# Designing a minibinder against an Actinoplanes CHAP domain protein

The target is a CHAP domain-containing protein from an unclassified Actinoplanes.

Target sequence: MARTAVDVLRIARSQIGYQEGHNNDNKYGRAYGMNHVFWCQQFVWWVFRQAGAGGEMPKTAVTRVAYPWYRRHRGLVRVRDAKPGDVVWFDFSGKLKPVSHVGIVEKNLGGGRLQTIEGNTNGKGSRSGGGVLRKVRSGRIVAIGRPRYGTVAATRKPAPGSADLRYPGHSIGRGSRERGPVRWIQARLNMWAGKPRLTVDGEFGPLTEKVLKEFQIRRGLKGLGVAGPKTWPLLNAIR

The site is mostly loops, with a few helical residues, and offers hydrophobic side chains, polar groups and arginines. The binder is a 68-residue minibinder.

Starting binder: MSSSEELKKEYVEVILENLEFKKKEPDPFIQIKASDSILRKAIEELKRKGIVEVFKENGYKVIRLLKR

Predicted complex (target, then binder):
């Protein structure tokens, strides 16, 4: 399996047990910028982005946009041939409309059955809000999409935060336009937290500031929420 | 229809689908960060047609169905 597919599944698995808040309030919708809505597509987009595979999932909140993009630009495979890390689309509407739900294939169980990791689901069906769950699906599968993990893995840069980063000579904080360093900070903070608390998007927002303050306080700093010369060596020291 | 007009139509449908689904909630709404010009045009279309009302809150647009 290509490295990026392994990271996609690891990230997706790490989210199992997440539950939305009131009225579809959810972290994937917040990260995307369209919240209090159905969020199965934002979940898949978020997972791919966190895994460094953002080019394999279009930035959209709309399954009816993501599926045709995949059909045209990546390719579809049969359910029989589905593999871990593939994208699966469903139609639970029962109408002639295209897809209404999306997930990530975790395992092909044979006999037309797939084990999946899905956002915005529960025990009632794909349109009911809920959480990130592992499911077994056999009906209503519209298509399986195959990401180009192999071509990306061969030339992929190391994930943000995987290596030390030299201090840029000035503090990084709210409103920074330096997306590379901000992604590095976000990734390092996720490493420290032991889970992806932050979307690694290069946008130093309120949540990034909050998690940085927590890190700074835990390391004996004043918790200023700005990554300056005292903070930077501590971010590099995260293991 | 242009590809941007097709996308706007999909956004209109998605917004309405979500609001319709939420009719059972005590205060049904959705939130959209104004960052995509086509999404903004979809919201403006629904507002112009008197289908939704739009409020701004902390940099987000809060969108509700208008009762007729």
């Amino acid at each position: 399996m290509a490295r990026t597919a392994v990271d996609v599944l690891r990230i997706a698995r790490s989210q199992i047990g997440y539950q939305e808040g009131h009225n579809n309030d959810n972290k994937y919708g917040r990260a995307y910028g369209m919240n209090h809505v159905f969020w199965c597509q934002q979940f898949v987009w978020w997972v791919f982005r966190q895994a460094g595979a953002g080019g394999e999932m279009p930035k959209t909140a709309v399954t009816r946009v993501a599926y045709p993009w995949y059909r045209r630009h990546r390719g579809l495979v049969r359910v029989r041939d589905a593999k871990p890390g593939d994208v699966v689309w469903f139609d639970f509407s029962g109408k002639l409309k295209p897809v209404s739900h999306v997930g990530i294939v975790e395992k092909n169980l044979g006999g037309g059955r797939l084990q999946t990791i899905e956002g915005n689901t529960n025990g009632k069906g794909s349109r009911s809000g809920g959480g990130v769950l592992r499911k077994v699906r056999s009906g209503r599968i519209v298509a399986i999409g195959r990401p180009r993990y192999g071509t990306v893995a061969a030339t992929r840069k190391p994930a943000p935060g995987s290596a030390d980063l030299r201090y840029p000579g000035h503090s990084i904080g709210r409103g920074s336009r330096e997306r590379g360093p901000v992604r590095w900070i976000q990734a390092r903070l996720n490493m420290w937290a032991g889970k992806p608390r932050l979307t690694v998007d290069g946008e130093f927002g309120p949540l990034t500031e909050k998690v940085l303050k927590e890190f700074q306080i835990r390391r004996g700093l004043k918790g200023l929420g700005v990554a300056g010369p005292k903070t930077w060596p501590l971010l590099n020291a995260i293991r | 229809m242009s590809s941007s007009e097709e996308l706007k139509k999909e956004y209109v449908e998605v917004i309405l689908e979500n609001l319709e689904f939420k009719k059972k909630e005590p205060d049904p709404f959705i939130q959209i960060k104004a960052s995509d010009s086509i999404l903004r045009k979809a919201i403006e279309e629904l507002k112009r047609k008197g289908i939704v009302e739009v409020f701004k809150e902390n940099g987000y647009k809060v969108i509700r169905l208008l009762k007729r």

All structures and binding outcomes here are computed predictions, not measurements. Each design is made from the current lead, the best so far, and compared with it. Target residues are marked as such; the rest are the binder's.

## The first helix and its neighbouring loops and strand

Is predicted binding improved by Glu10 to Asp with Gln31 to Glu? It appears not; it worsens. In the first helix, the shorter Asp10 keeps the salt bridge to target Arg64 but loses target Val65. In the first strand, Glu31 keeps its backbone hydrogen bond to target Asn35 but stops packing against it. These small losses do not clearly explain the drop, and the starting binder remains the lead.

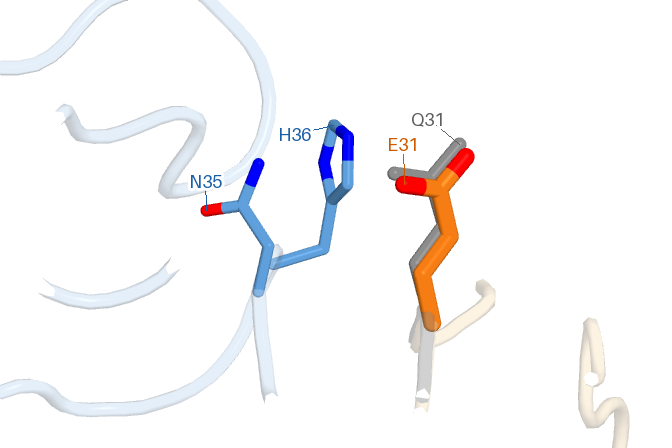
Gln31 to Glu beside target Asn35 and His36, with the old side chain gray, the new one orange and target residues blue. Only one of the repeated predictions is pictured each time, with dashes for its possible hydrogen bonds; a bond that most other predictions lack is treated as absent in the text.

Is a design with Val14 to Asp and Phe21 to Leu predicted to bind worse than the current lead? No, they are comparable, and the lead stays. Both helix positions keep their partners: Asp14 rests against target Val62, and Leu21 against target Phe38. An aliphatic side chain can apparently stand in for the ring at 21.

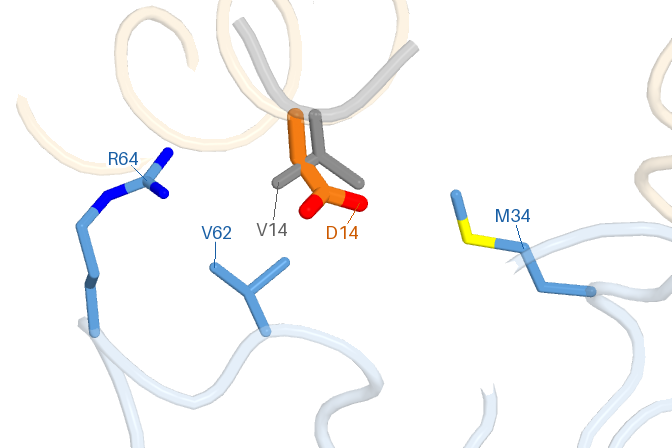
Val14 to Asp with target Met34, Val62 and Arg64.

With Glu25 to Leu and Ser35 to Asp, does modelled binding drop? No, it climbs, and this design becomes the current lead. In the loop after the helix, Glu25 only grazes target His22 and Asn23, whereas Leu25 settles against target Asn23. Loop position 35 has no lasting contact either way. The added packing is a plausible cause, though neither substitution is tested alone.

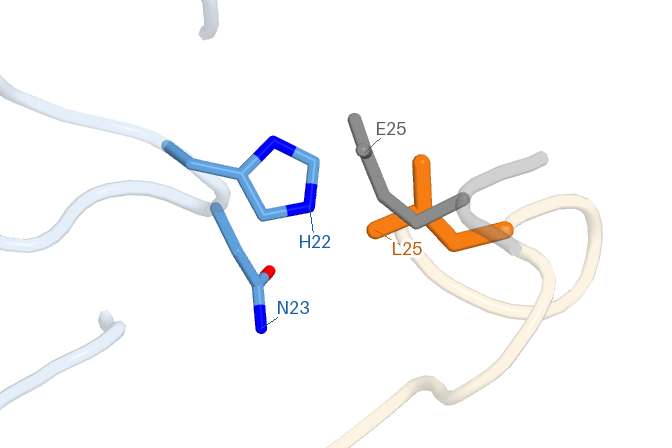
Glu25 to Leu near target His22 and Asn23.

Glu17 to Lys with Phe21 to Met: keep or toss? Toss; predicted binding worsens. Met21 still lies against target Phe38, but Lys17 gives up the helix's salt bridge from that position to target Arg64 and finds no replacement. Putting a positive charge near an arginine is the likelier problem.

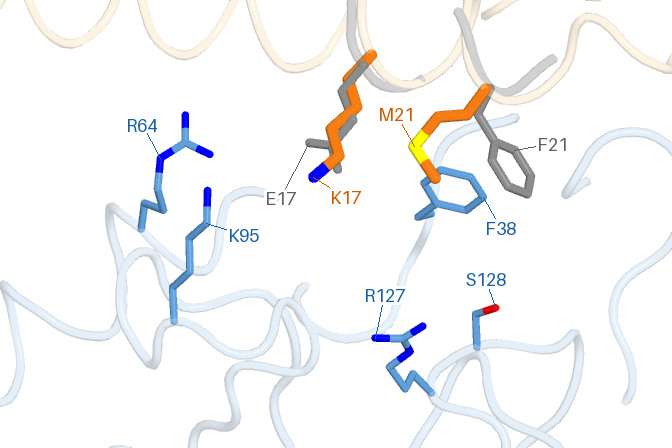
Phe21 to Met and Glu17 to Lys with target Phe38, Arg64, Lys95, Arg127 and Ser128.

## Around target residues 23 to 38

Suppose Glu13 to Trp and Ile30 to Gln go in together: what happens to predicted binding? It decreases sharply, and the lead stands. Trp13 loses the helix salt bridges to target Arg64 and Lys97, while the polar Gln30 loses the strand's hydrophobic contact with target Val37. The binder shifts, and Glu10 loses its salt bridges too. Either substitution could be responsible.

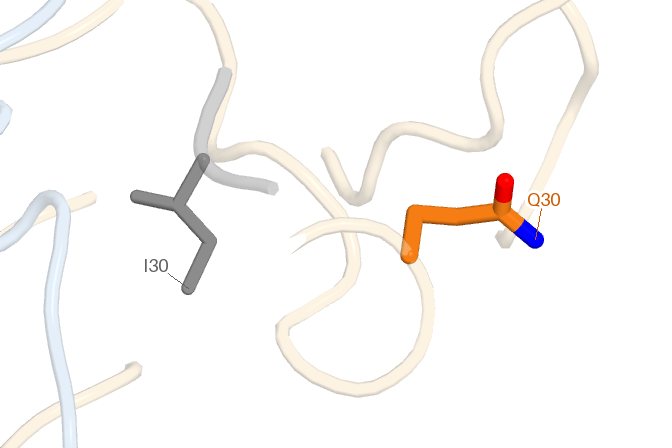
Ile30 to Gln, with the old binder laid onto the new pose and no target residue close enough to draw.

Could Ile30 to Met with Ala34 to Gly boost predicted affinity? No, it likely reduces it greatly. Met30 fails to hold target Val37, loop residue 34 loses its faint contact with target Gly33, and the binder again shifts. Methionine is hydrophobic, so isoleucine's branched, strand-favouring shape may matter, although glycine could also loosen the loop.

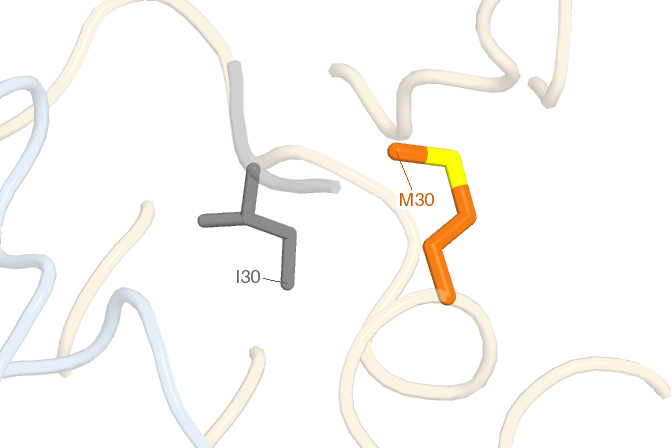
Ile30 to Met, with the old binder laid onto the new pose and no target residue near enough to show.

Is modelled binding improved by Lys22 to Tyr with Phe29 to Leu? It appears not; it becomes far worse. From the helix, Lys22 hydrogen bonds to target Asn23, Asn24 and the His36 backbone; Tyr22 keeps only the bond to target Asn24. In the loop, Leu29 loses both the backbone bond to target Asn23 and the packing on target His36. Dismantling this polar network probably accounts for the fall.

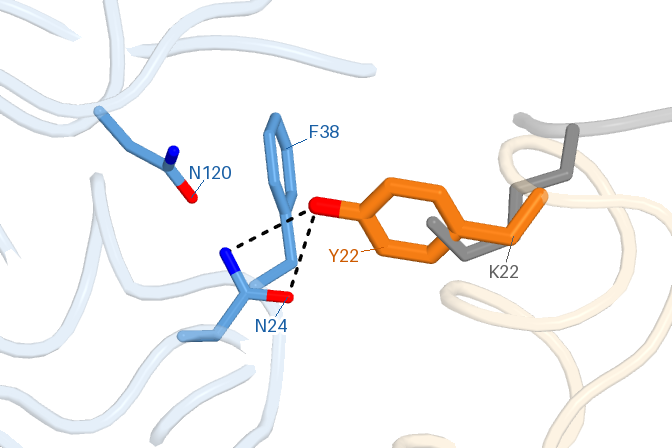
Lys22 to Tyr with target Asn24, Phe38 and Asn120, the old binder laid onto the new pose.

Is a design with Glu10 to Pro and Asn18 to Gln predicted to bind worse than the current lead? Yes, far worse, and it cannot be placed reliably on the target. In the lead, Asn18 nestles against target Val37 and Phe38 and hydrogen bonds to the latter's backbone. Glutamine may be too long for that fit, and proline may disrupt the helix.

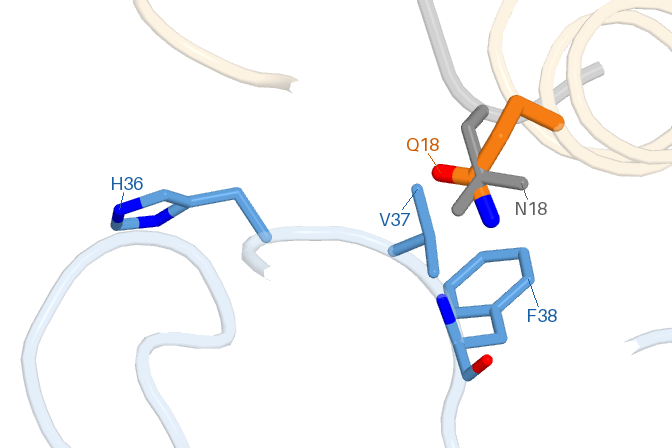
Asn18 to Gln with target His36, Val37 and Phe38.

With Phe29 to Ser and Ile30 to Met, does predicted binding drop? Yes, steeply. Ser29 lets go of target Asn23 and His36, and Met30 again misses target Val37. Adjacent anchors disappear together, which probably weakens the hold where the loop enters the strand.

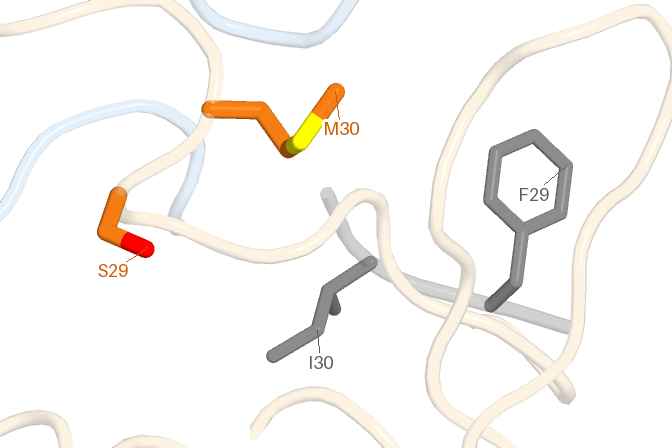
Ile30 to Met and Phe29 to Ser, with the old binder laid onto the new pose and no target residue within drawing range.

Phe29 to Thr with Lys33 to Ile: keep or toss? Either; predicted binding is about the same, so the lead is unchanged. Thr29 loses target His36 but, unlike leucine or serine, preserves the backbone bond to target Asn23. In the loop after the strand, Ile33 keeps its backbone bond to target Gly33 and adds packing on target Arg30. The ring at 29 thus seems dispensable here, though Ile33 may be compensating.

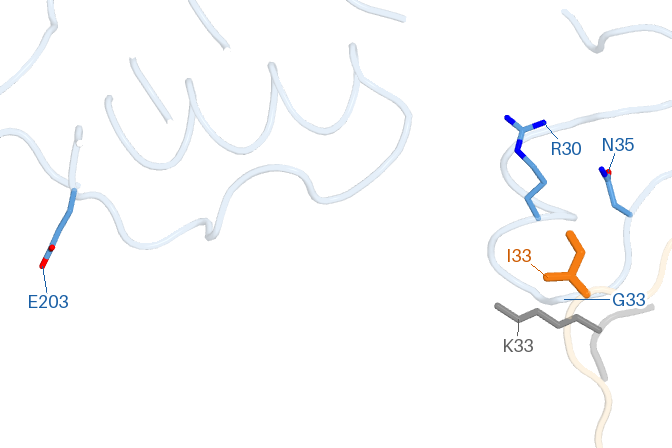
Lys33 to Ile with target Arg30, Gly33, Asn35 and Glu203.

## The hydrophobic patch and its charged edge

What happens to predicted binding if Val14 to Leu joins Phe21 to Glu? It decreases greatly, and no dependable pose emerges. In the lead these positions cover target Val62 and Phe38. Leucine and methionine both preserve the contact at 21, so a charge against the target's aromatic ring is the stronger suspect, although Leu14 is not cleared.

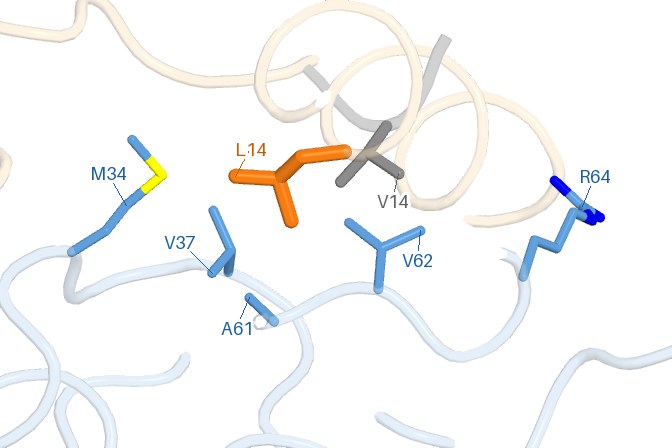
Val14 to Leu with target Met34, Val37, Ala61, Val62 and Arg64.

Could Val14 to Glu with Phe21 to Leu boost modelled affinity? No, it likely stays level, and the lead is retained. Glu14 still touches target Val62 and adds a salt bridge to target Arg64, while Leu21 covers target Phe38. That arginine already has acidic partners, so another may add little.

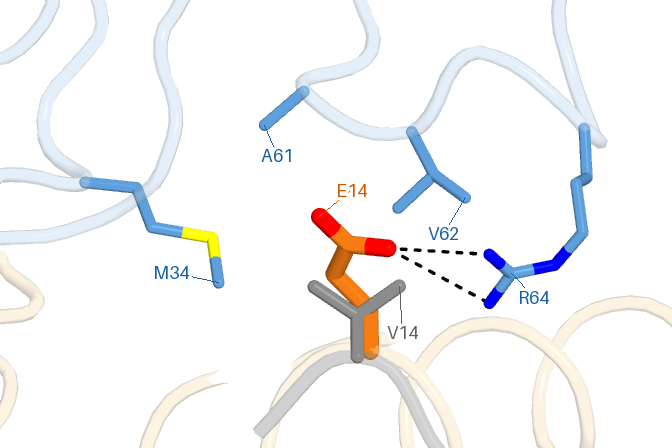
Val14 to Glu with target Met34, Ala61, Val62 and Arg64.

Is predicted binding improved by Ile30 to Tyr with Gln31 to Val? It appears not; it worsens greatly. Tyr30 leans on target His36 instead of target Val37. Val31 loses the backbone hydrogen bond to target Asn35 and only brushes the loop. The strand probably no longer lies properly along the target.

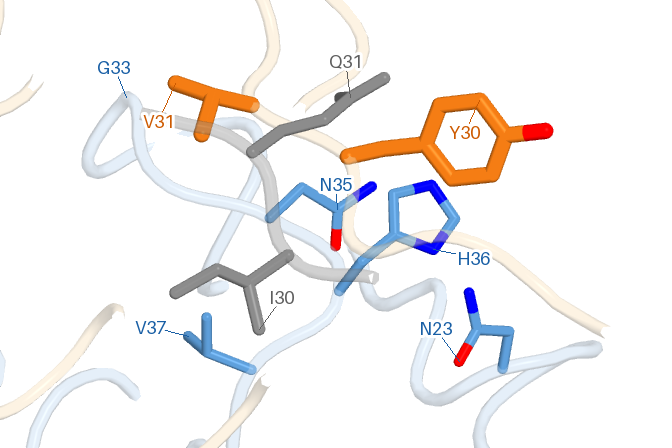
Gln31 to Val and Ile30 to Tyr with target Asn23, Gly33, Asn35, His36 and Val37.

Is a design with Tyr11 to Ile and Glu13 to Asp predicted to bind worse than the current lead? No, they are comparable, and the lead stays. Ile11 loses contact with target Val62, and the shorter Asp13 forfeits salt bridges to target Arg64 and Lys97. These helix contacts therefore seem to be secondary.

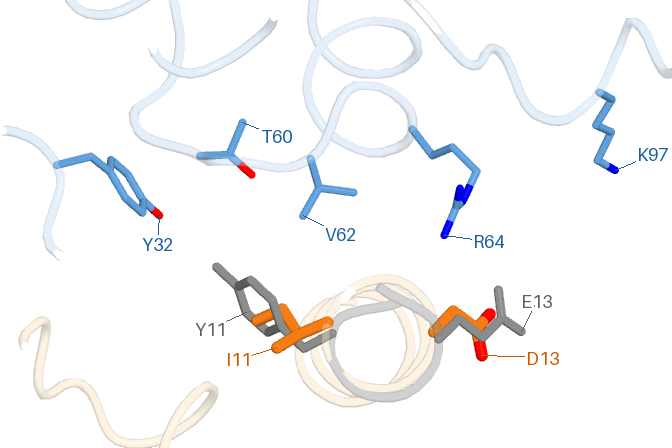
Glu13 to Asp and Tyr11 to Ile with target Tyr32, Thr60, Val62, Arg64 and Lys97.

With Leu7 to Trp and Ile30 to Trp, does modelled binding drop? Yes, by a large margin. Early in the helix, Trp7 trades target Val65 for target Tyr32 and Lys59. Trp30 still touches target Val37, but the binder sits in a different pose. The bulky rings may not fit the original arrangement.

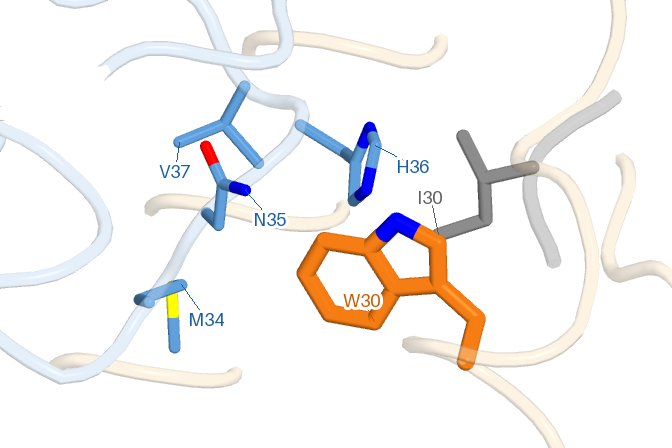
Ile30 to Trp with target Met34, Asn35, His36 and Val37, the old binder laid onto the new pose.

Glu10 to Ile with Val14 to Phe: keep or toss? Keep; predicted binding improves, making this the current lead. Val14 reaches only target Val62, whereas Phe14 spans target Met34, Val37 and Val62. Ile10 surrenders salt bridges to target Arg64 and Lys97 and barely meets the surface. Fuller hydrophobic coverage probably outweighs that loss, though the substitutions are not separated.

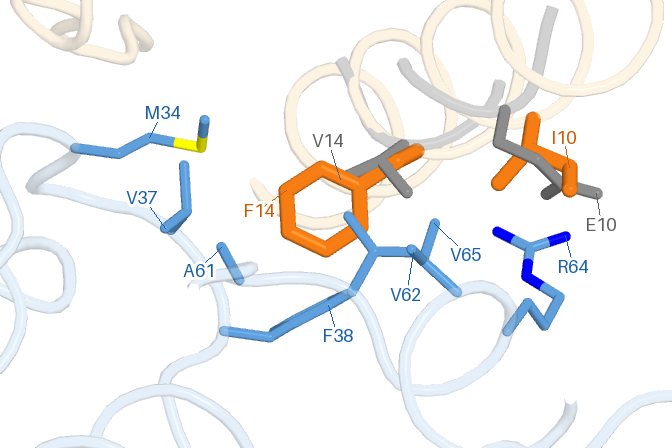
Val14 to Phe and Glu10 to Ile with target Met34, Val37, Phe38, Ala61, Val62, Arg64 and Val65.

What happens to predicted binding with Gln31 to Lys and Leu66 to Lys? It stays put, and so does the lead. Lys31 stops packing on target Asn35 but preserves the backbone bond to it and the contact with target His36. Loop position 66 stays clear of the target. At 31, the backbone bond may matter more than that packing.

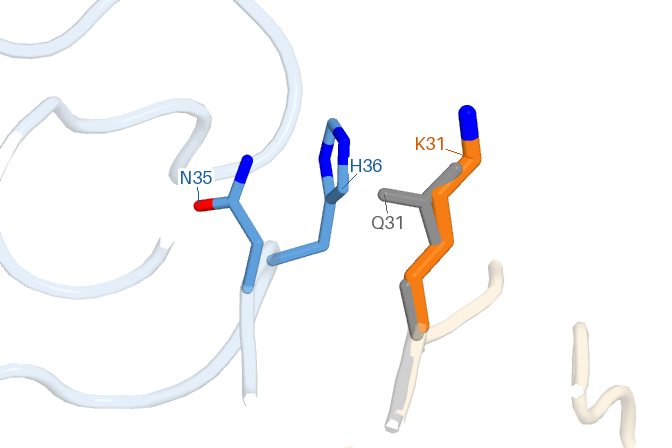
Gln31 to Lys beside target Asn35 and His36.

## What the target wants

The best design carries Glu10 to Ile, Val14 to Phe, Glu25 to Leu and Ser35 to Asp. It is predicted to bind better than the start, with a confidently modelled interface.

Final binder: MSSSEELKKIYVEFILENLEFKKKLPDPFIQIKADDSILRKAIEELKRKGIVEVFKENGYKVIRLLKR

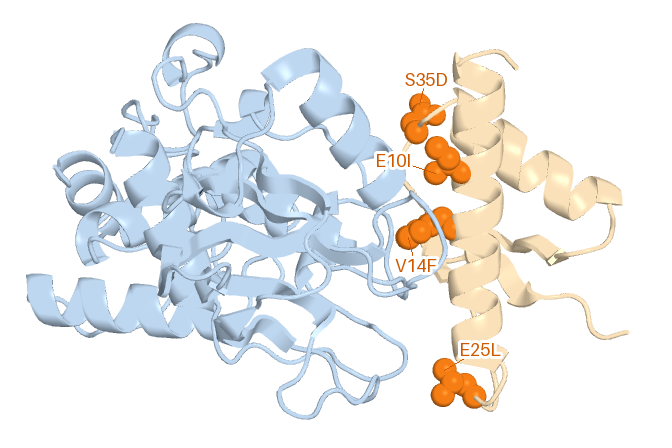
The final complex, with the target pale blue, the binder pale orange and side chains that differ from the start as orange spheres.

Because substitutions come in pairs, preferences at single positions are inferences. Along the helix, the predictions favor an aromatic residue at 14 over target Met34, Val37 and Val62, and a hydrophobic one at 21 against target Phe38. They favor keeping Glu17 for target Arg64, and Asn18 and Lys22 for hydrogen bonds to the target's loops. The salt bridges from 10 and 13 look expendable.

In the loops and strand, they favor leucine at 25 and residues at 29, 31 and 33 that preserve backbone bonds to target Asn23, Asn35 and Gly33, respectively. Ile30 is best left against target Val37, since every design replacing it is predicted to bind far worse. The predictions also argue against proline in the helix, a positive charge at 17 and an acid at 21.